# Redesigning an antibody against a flagella cluster protein

An arginine in a loop of the target, a flagella cluster protein, is surrounded by both chains of the starting antibody Fv. The structures and binding effects described here, however plausible, are computed rather than measured.

Target: METLGDGDGPIDVHDYRHGLKLLKETRETSHWANKRGYACPACGKPFEQLFISEKTDNTFTPSSVTPFCIRHEPDRILMFRH

Starting design: VH: QVQLQESGPGLVAPSQSLSITCTVSGFFLSTSIMNWVRQPPGKGLEWLGMIYSKDKKYYNSALKSRLSISKDNSKSQVFLKMNSLHTDDTARYYCARLVPIAFDYWGQGTTLTVSS VL: DIVLTQSPASLSASVGETVTITCRASGNIEDYLAWYQQKQGKSPQLLVYYADDLEDGVPSRFSGSGSGTQYSLKINSLQPEDFGSYYCQHAATDVITFGGGTKLEIK

Backbone model:
Amino acid sequence: METLGDGDGPIDVHDYRHGLKLLKETRETSHWANKRGYACPACGKPFEQLFISEKTDNTFTPSSVTPFCIRHEPDRILMFRH
Amino acid sequence: QVQLQESGPGLVAPSQSLSITCTVSGFFLSTSIMNWVRQPPGKGLEWLGMIYSKDKKYYNSALKSRLSISKDNSKSQVFLKMNSLHTDDTARYYCARLVPIAFDYWGQGTTLTVSS
Amino acid sequence: DIVLTQSPASLSASVGETVTITCRASGNIEDYLAWYQQKQGKSPQLLVYYADDLEDGVPSRFSGSGSGTQYSLKINSLQPEDFGSYYCQHAATDVITFGGGTKLEIK
């Protein structure tokens, strides 16, 4: 099982293009589906969707009790929904 | 809204070089994989190469020695250069975005004619 | 490099018919296959990706199938707007290739 990312550097989603599907994008955000079961870098479990945002303010509405993980990079956040 | 627009010289003599620019808007060029594809008149699509977000490049194996792809993220531009042109290089040239295994957005293309 | 062999090269069919176009890869491409429609004088338009996932806005009469080295695009109940050229494309490696194309003409 391959983990998204390779350590403490910013994640380049294009290194994982064979298993991530772009669902939606705006100028500052993108939503991705995990087609290959990549593991979340924060918790080690497969995630279902990845949200990437360069916005200052972000709002998330939980749809389940399943945890989500947030990774903060210098100019953006990554949110892994499980 | 996503837009890709190619611009190029239109007509070039054999043995000269081609430079085509793709100007993009509406998405993250710095996090995208951009591609060049050409189509000779009445013929099929031929992939020329791509550039990853961190400037790693891959080229059509048969054309690799004549191709160069680069980009300028601050100008939202991707560039194609092709040397030693032949009349067989006459085609419509497209830029396209790879996401992640398919081309979801294409420019309208620009026609190159290689003729004396 | 992986070569995609597309068949047939041309096909004549009537409105209302069902047609199937095939794409054979010279090596396993693990469903990293897409299908495109191209109308005369226009840019290609994505129909199907990951072998069988339909792009948003594409009519449900289009469907993709296959695995490994053998893939198909099926068009049920052809409409007048479906005539044009169709291409398959793989991205299983970092050297991308297209099939040779299929011209679908009205009978």

Binder residues are marked VH or VL and numbered sequentially along each chain; unmarked residues belong to the target. Each round is compared with the working design, the best so far.

## Round 1: VL Y32->F, VL D53->E

Problem: VL Y32 in CDR-L1 contacts and hydrogen-bonds to H18 and R36; VL D53 in CDR-L2 salt-bridges K35. Does predicted binding go up, down or stay flat?

Solution: Up, and both replacements stay. Without the hydroxyl, VL F32 only grazes R17 and H18, and VL E53 has no steady partner. VL A92 gains a backbone bond to H18, while VH P100 trades its R17 bond for L22 contact. These contacts do not clearly explain the gain.

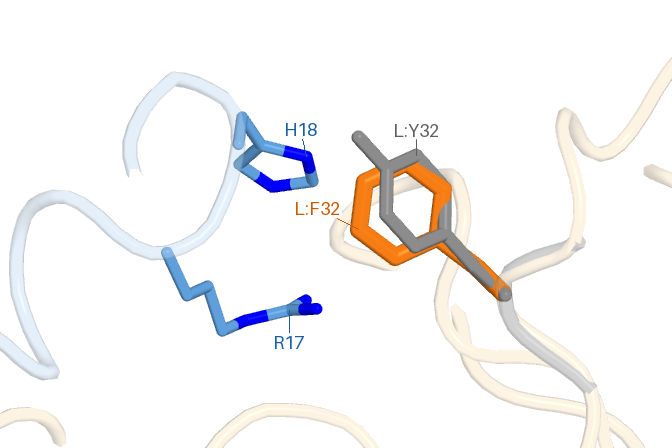
VL Y32->F near R17 and H18, with the old binder overlaid on the new pose: old side chain gray, new orange, target blue. Dashes in these pictures mark polar contacts in a single prediction; some don't hold up in repeat predictions, and the text doesn't count them.

## Round 2: VH L98->I, VH P100->L

Problem: In CDR-H3, VH L98 rests against R17, and VH P100 against L22 and W32. Would this variant be expected to hold more firmly?

Solution: No, far less firmly. No reliable binding arrangement emerges. Altered branching or the loss of proline's rigidity may disturb the loop.

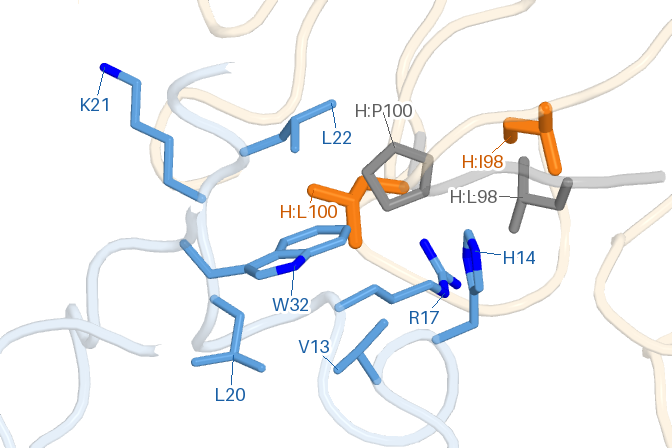
VH P100->L and VH L98->I near R17, L22 and W32.

## Round 3: VH P100->S

Problem: VH P100 lies against L22 and W32. If we swap in serine, does the predicted hold change?

Solution: Yes, it improves, and serine stays. Its backbone bonds to R17 and its hydroxyl to the L20 backbone, probably anchoring the loop. The binder shifts, giving up contacts with D15 and the L22 backbone while engaging H14, E25 and L22 through other residues.

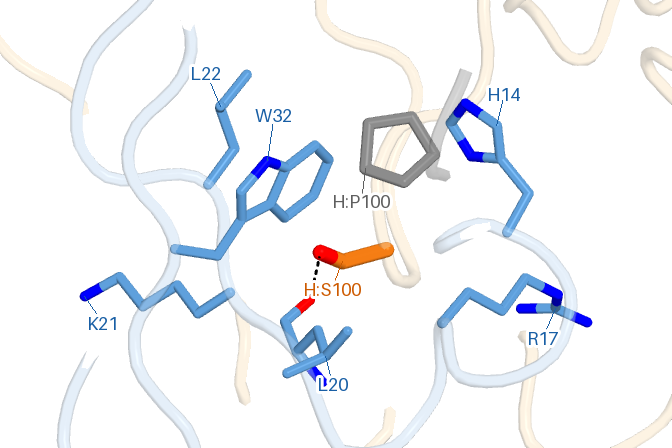
VH P100->S near R17, L20, L22 and W32.

## Round 4: VH S53->H, VH L98->E

Problem: VH S53 in CDR-H2 hydrogen-bonds to D12; VH L98 lies along R17. Could these replacements weaken the modelled interaction?

Solution: Yes, they likely weaken it. VH H53 keeps the D12 bond, and new salt bridges join VH E98 to R17 and VH K54 to D12. However, three backbone bonds to R17 and H18 disappear, perhaps outweighing the charge pairs.

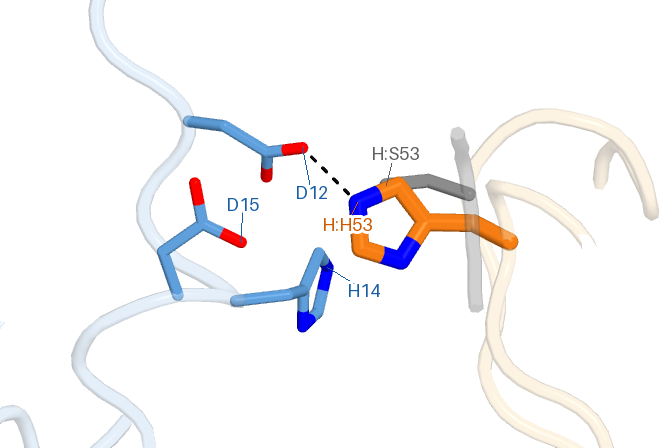
VH S53->H near D12, H14 and D15.

## Round 5: VH S53->Q, VH V99->F

Problem: VH S53 bonds to D12, and VH V99 in CDR-H3 nestles against L22 and W32. Is predicted binding up, down or flat?

Solution: Far down, with no dependable placement on the target. Phenylalanine may be too bulky here, though glutamine could share the blame.

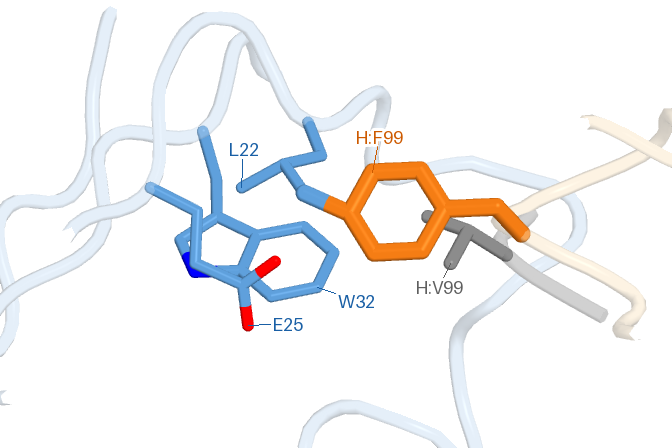
VH V99->F near L22, E25 and W32.

## Round 6: VH T31->N, VH I101->V, VL A92->K

Problem: VH T31 in CDR-H1 bonds through its backbone to H14, as VL A92 in CDR-L3 does to H18. VH I101 in CDR-H3 touches H18. Would the modelled grip be firmer?

Solution: Yes, far firmer, and all three carry forward. The same contacts persist, so they neither explain the gain nor single out one replacement.

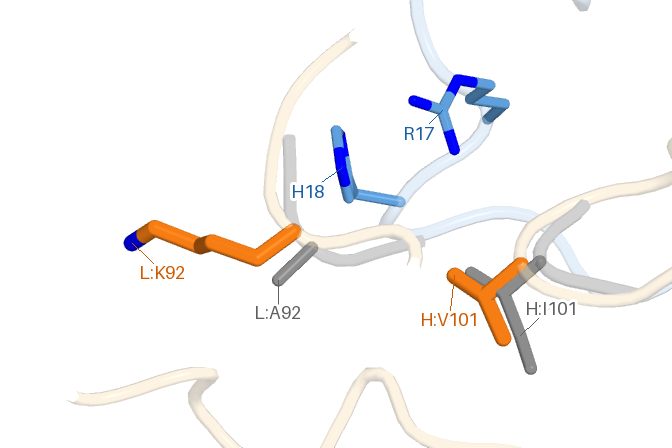
VH I101->V and VL A92->K near R17 and H18.

## Round 7: VH L98->I, VL Y49->G, VL D94->E

Problem: VH L98 touches R17, framework residue VL Y49 lies against K21, and VL D94 in CDR-L3 salt-bridges R17. Does the predicted hold change?

Solution: Yes, it loosens. Glycine loses K21, the other two scarcely reach R17, and VL A91 and VL T93 lose their backbone bonds to it. Holding R17 apparently requires the right shape as well as charge.

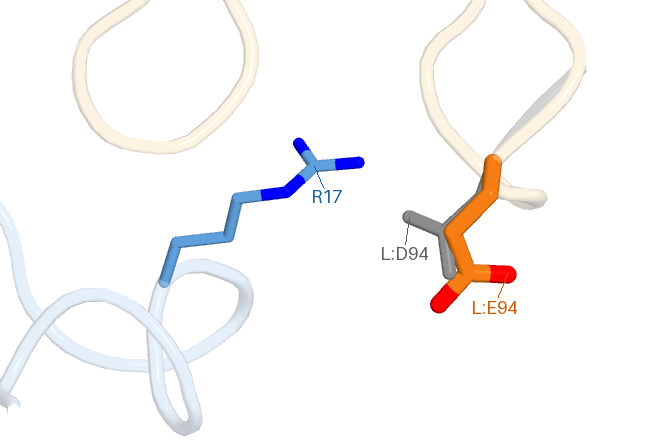
VL D94->E beside R17.

## Round 8: VH I33->F, VH S100->Q

Problem: VH I33 in CDR-H1 touches H14; VH S100 bonds to R17 and L20. Could this pair weaken predicted binding?

Solution: Yes, severely. The model finds no convincing complex. Both side chains grow, so either may crowd the interface.

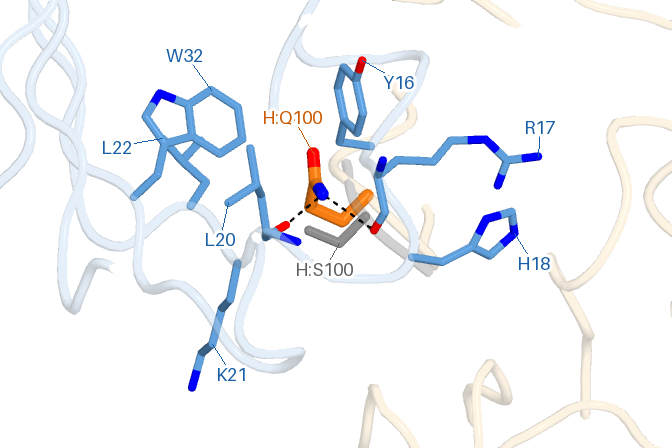
VH S100->Q near R17, L20, L22 and W32.

## Round 9: VH R97->K, VH V101->Q, VL E30->D

Problem: VH R97 in CDR-H3 salt-bridges E25, VH V101 touches H18, and VL E30 in CDR-L1 brushes R36. Up, down or flat for predicted binding?

Solution: Far down. Lysine keeps the bridge, but glutamine leaves H18 and only skims R17, and aspartate has no lasting partner. Losing nonpolar contact with H18 is one plausible cause.

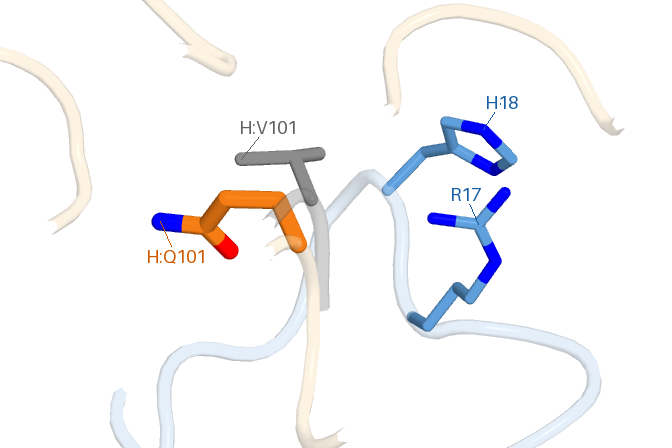
VH V101->Q near R17 and H18.

## Round 10: VL E55->Q

Problem: VL E55 in CDR-L2 has no regular target contact. Would glutamine be expected to hold more firmly?

Solution: No, about as firmly, and glutamate stays. Glutamine also lacks a partner, so this charge seems unimportant.

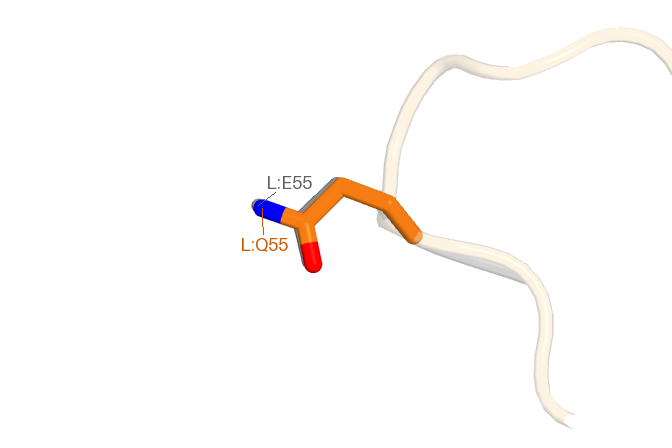
VL E55->Q, with no target residue close enough to draw.

## Round 11: VH S100->A

Problem: VH S100 bonds to R17 through its backbone and to L20 through its hydroxyl. Does alanine change the predicted hold?

Solution: Yes, it weakens greatly. The R17 bond survives and VH N31 gains one to E54, but the L20 bond vanishes. Since only the hydroxyl is removed, that bond is probably a key anchor.

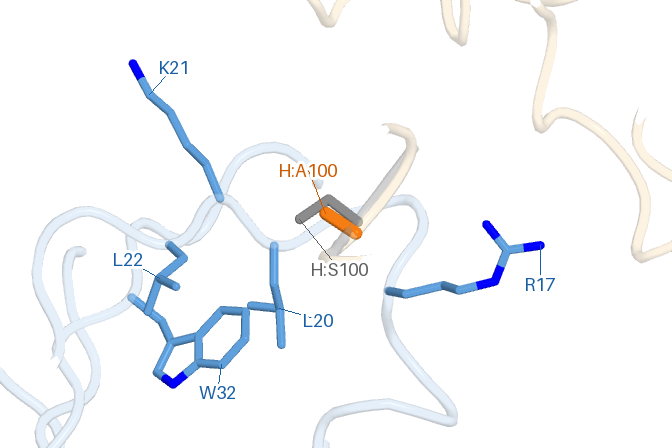
VH S100->A near R17, L20, L22 and W32.

## Round 12: VH S53->H, VL K92->N

Problem: VH S53 bonds to D12, and the VL K92 backbone to H18. Could these replacements weaken the computed interaction?

Solution: Yes, they likely do. Both bonds remain, histidine adds contact with D12 and H14, and VH K54 bridges to D12. The contacts leave the decline unexplained, though round 4 also falls with this histidine.

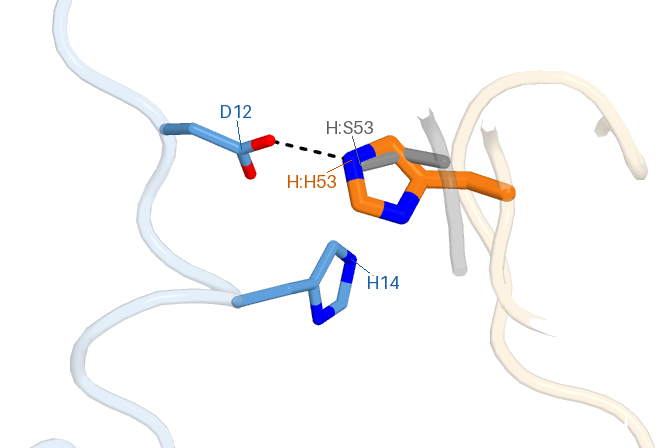
VH S53->H near D12 and H14.

## Round 13: VH V99->I, VH S100->D, VL E53->R

Problem: VH V99 touches L22 and W32, VH S100 bonds to R17 and L20, and VL E53 now salt-bridges K21 and K35. Is predicted binding up, down or flat?

Solution: Far down, with no trustworthy docked structure. Arginine may repel both lysines, aspartate cannot ordinarily donate serine's hydrogen bond, and isoleucine adds bulk. Any could contribute.

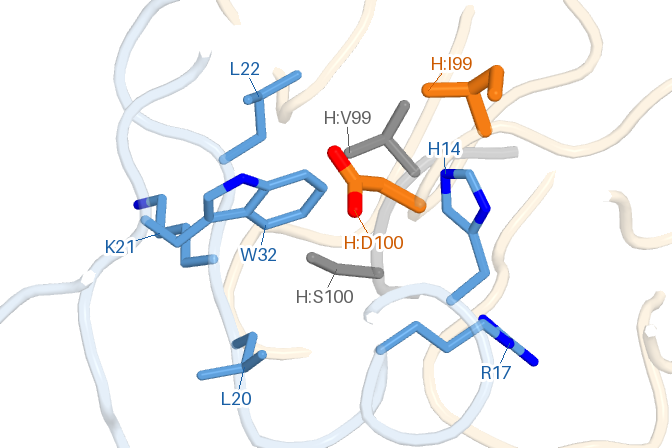
VH S100->D and VH V99->I near R17, L20, L22 and W32.

## Round 14: VH N31->I, VH I33->V

Problem: VH N31 makes a backbone bond to H14, which VH I33 also touches. Would the modelled grip be firmer?

Solution: No, weaker. Both contacts persist and VL Y50 gains contact with H18, leaving no evident cause. Valine may simply cover H14 less fully.

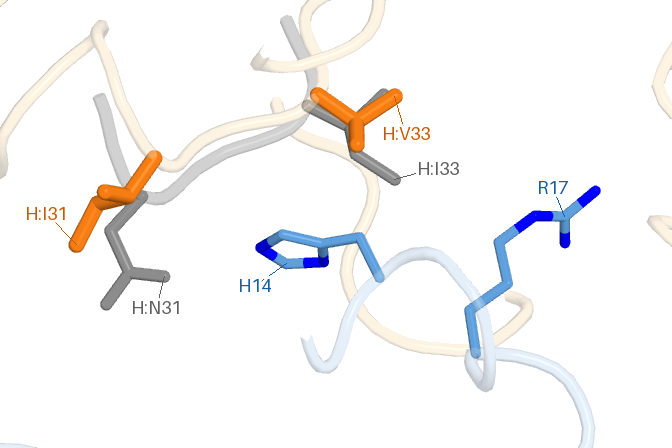
VH N31->I and VH I33->V near H14 and R17.

## Round 15: VH N31->H, VH S32->H

Problem: In CDR-H1, the VH N31 backbone bonds to H14, which VH S32 only grazes. Do two histidines change the predicted hold?

Solution: Yes, it improves, and both stay. VH H31 keeps the H14 bond and adds one to E54, while VH H32 bonds to E25. Reaching these acids probably helps, though the individual contributions are unknown.

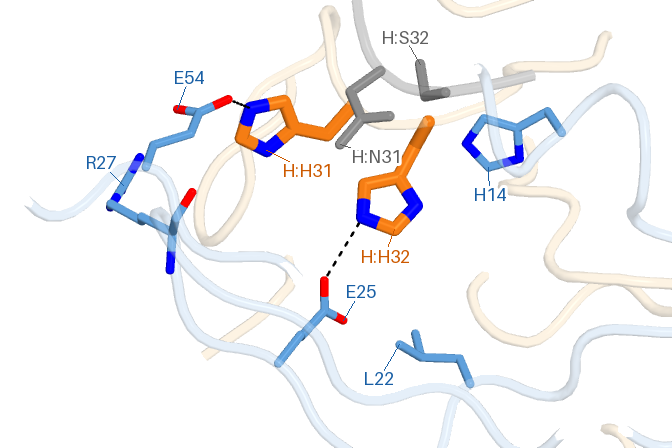
VH N31->H and VH S32->H near H14, E25 and E54.

## What this target wants

The best design comes from round 15 and is predicted to bind far better than the start.

Final design: VH: QVQLQESGPGLVAPSQSLSITCTVSGFFLSHHIMNWVRQPPGKGLEWLGMIYSKDKKYYNSALKSRLSISKDNSKSQVFLKMNSLHTDDTARYYCARLVSVAFDYWGQGTTLTVSS VL: DIVLTQSPASLSASVGETVTITCRASGNIEDFLAWYQQKQGKSPQLLVYYADELEDGVPSRFSGSGSGTQYSLKINSLQPEDFGSYYCQHAKTDVITFGGGTKLEIK

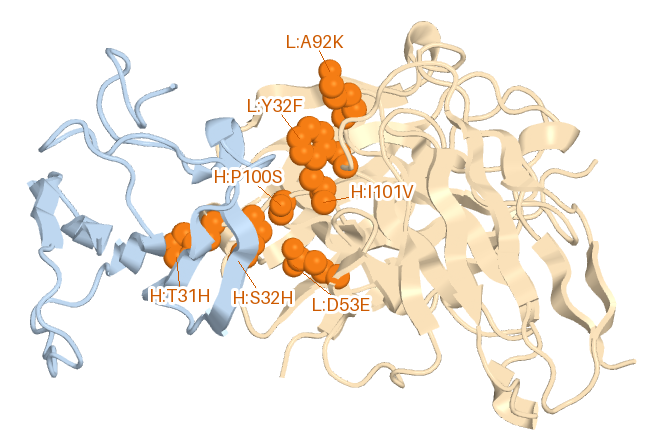
The final complex, with the target pale blue, the binder pale orange and side chains that differ from the start as orange spheres.

The predictions favor a close fit around R17 and H18: backbone hydrogen bonds from VL positions 91 to 93, a short acid at VL D94, and nonpolar contact from VH L98 and VH V101. The best-supported side-chain preference is VH S100, whose small hydroxyl reaches the L20 backbone.

Around this core, they favor compact VH V99 against L22 and W32, VH I33 and VH Y52 against H14, and VH H31 and VH H32 bonding to E54 and E25. Complementary charges pair VH R97 with E25 and VL E53 with K21 and K35, which also meet the ring of VL Y50.

They disfavor losing the VH S100 hydroxyl and, less certainly because those replacements come in groups, enlarging VH positions 53, 99 or 100, reversing the charge of VL E53, or trading backbone bonds for salt bridges.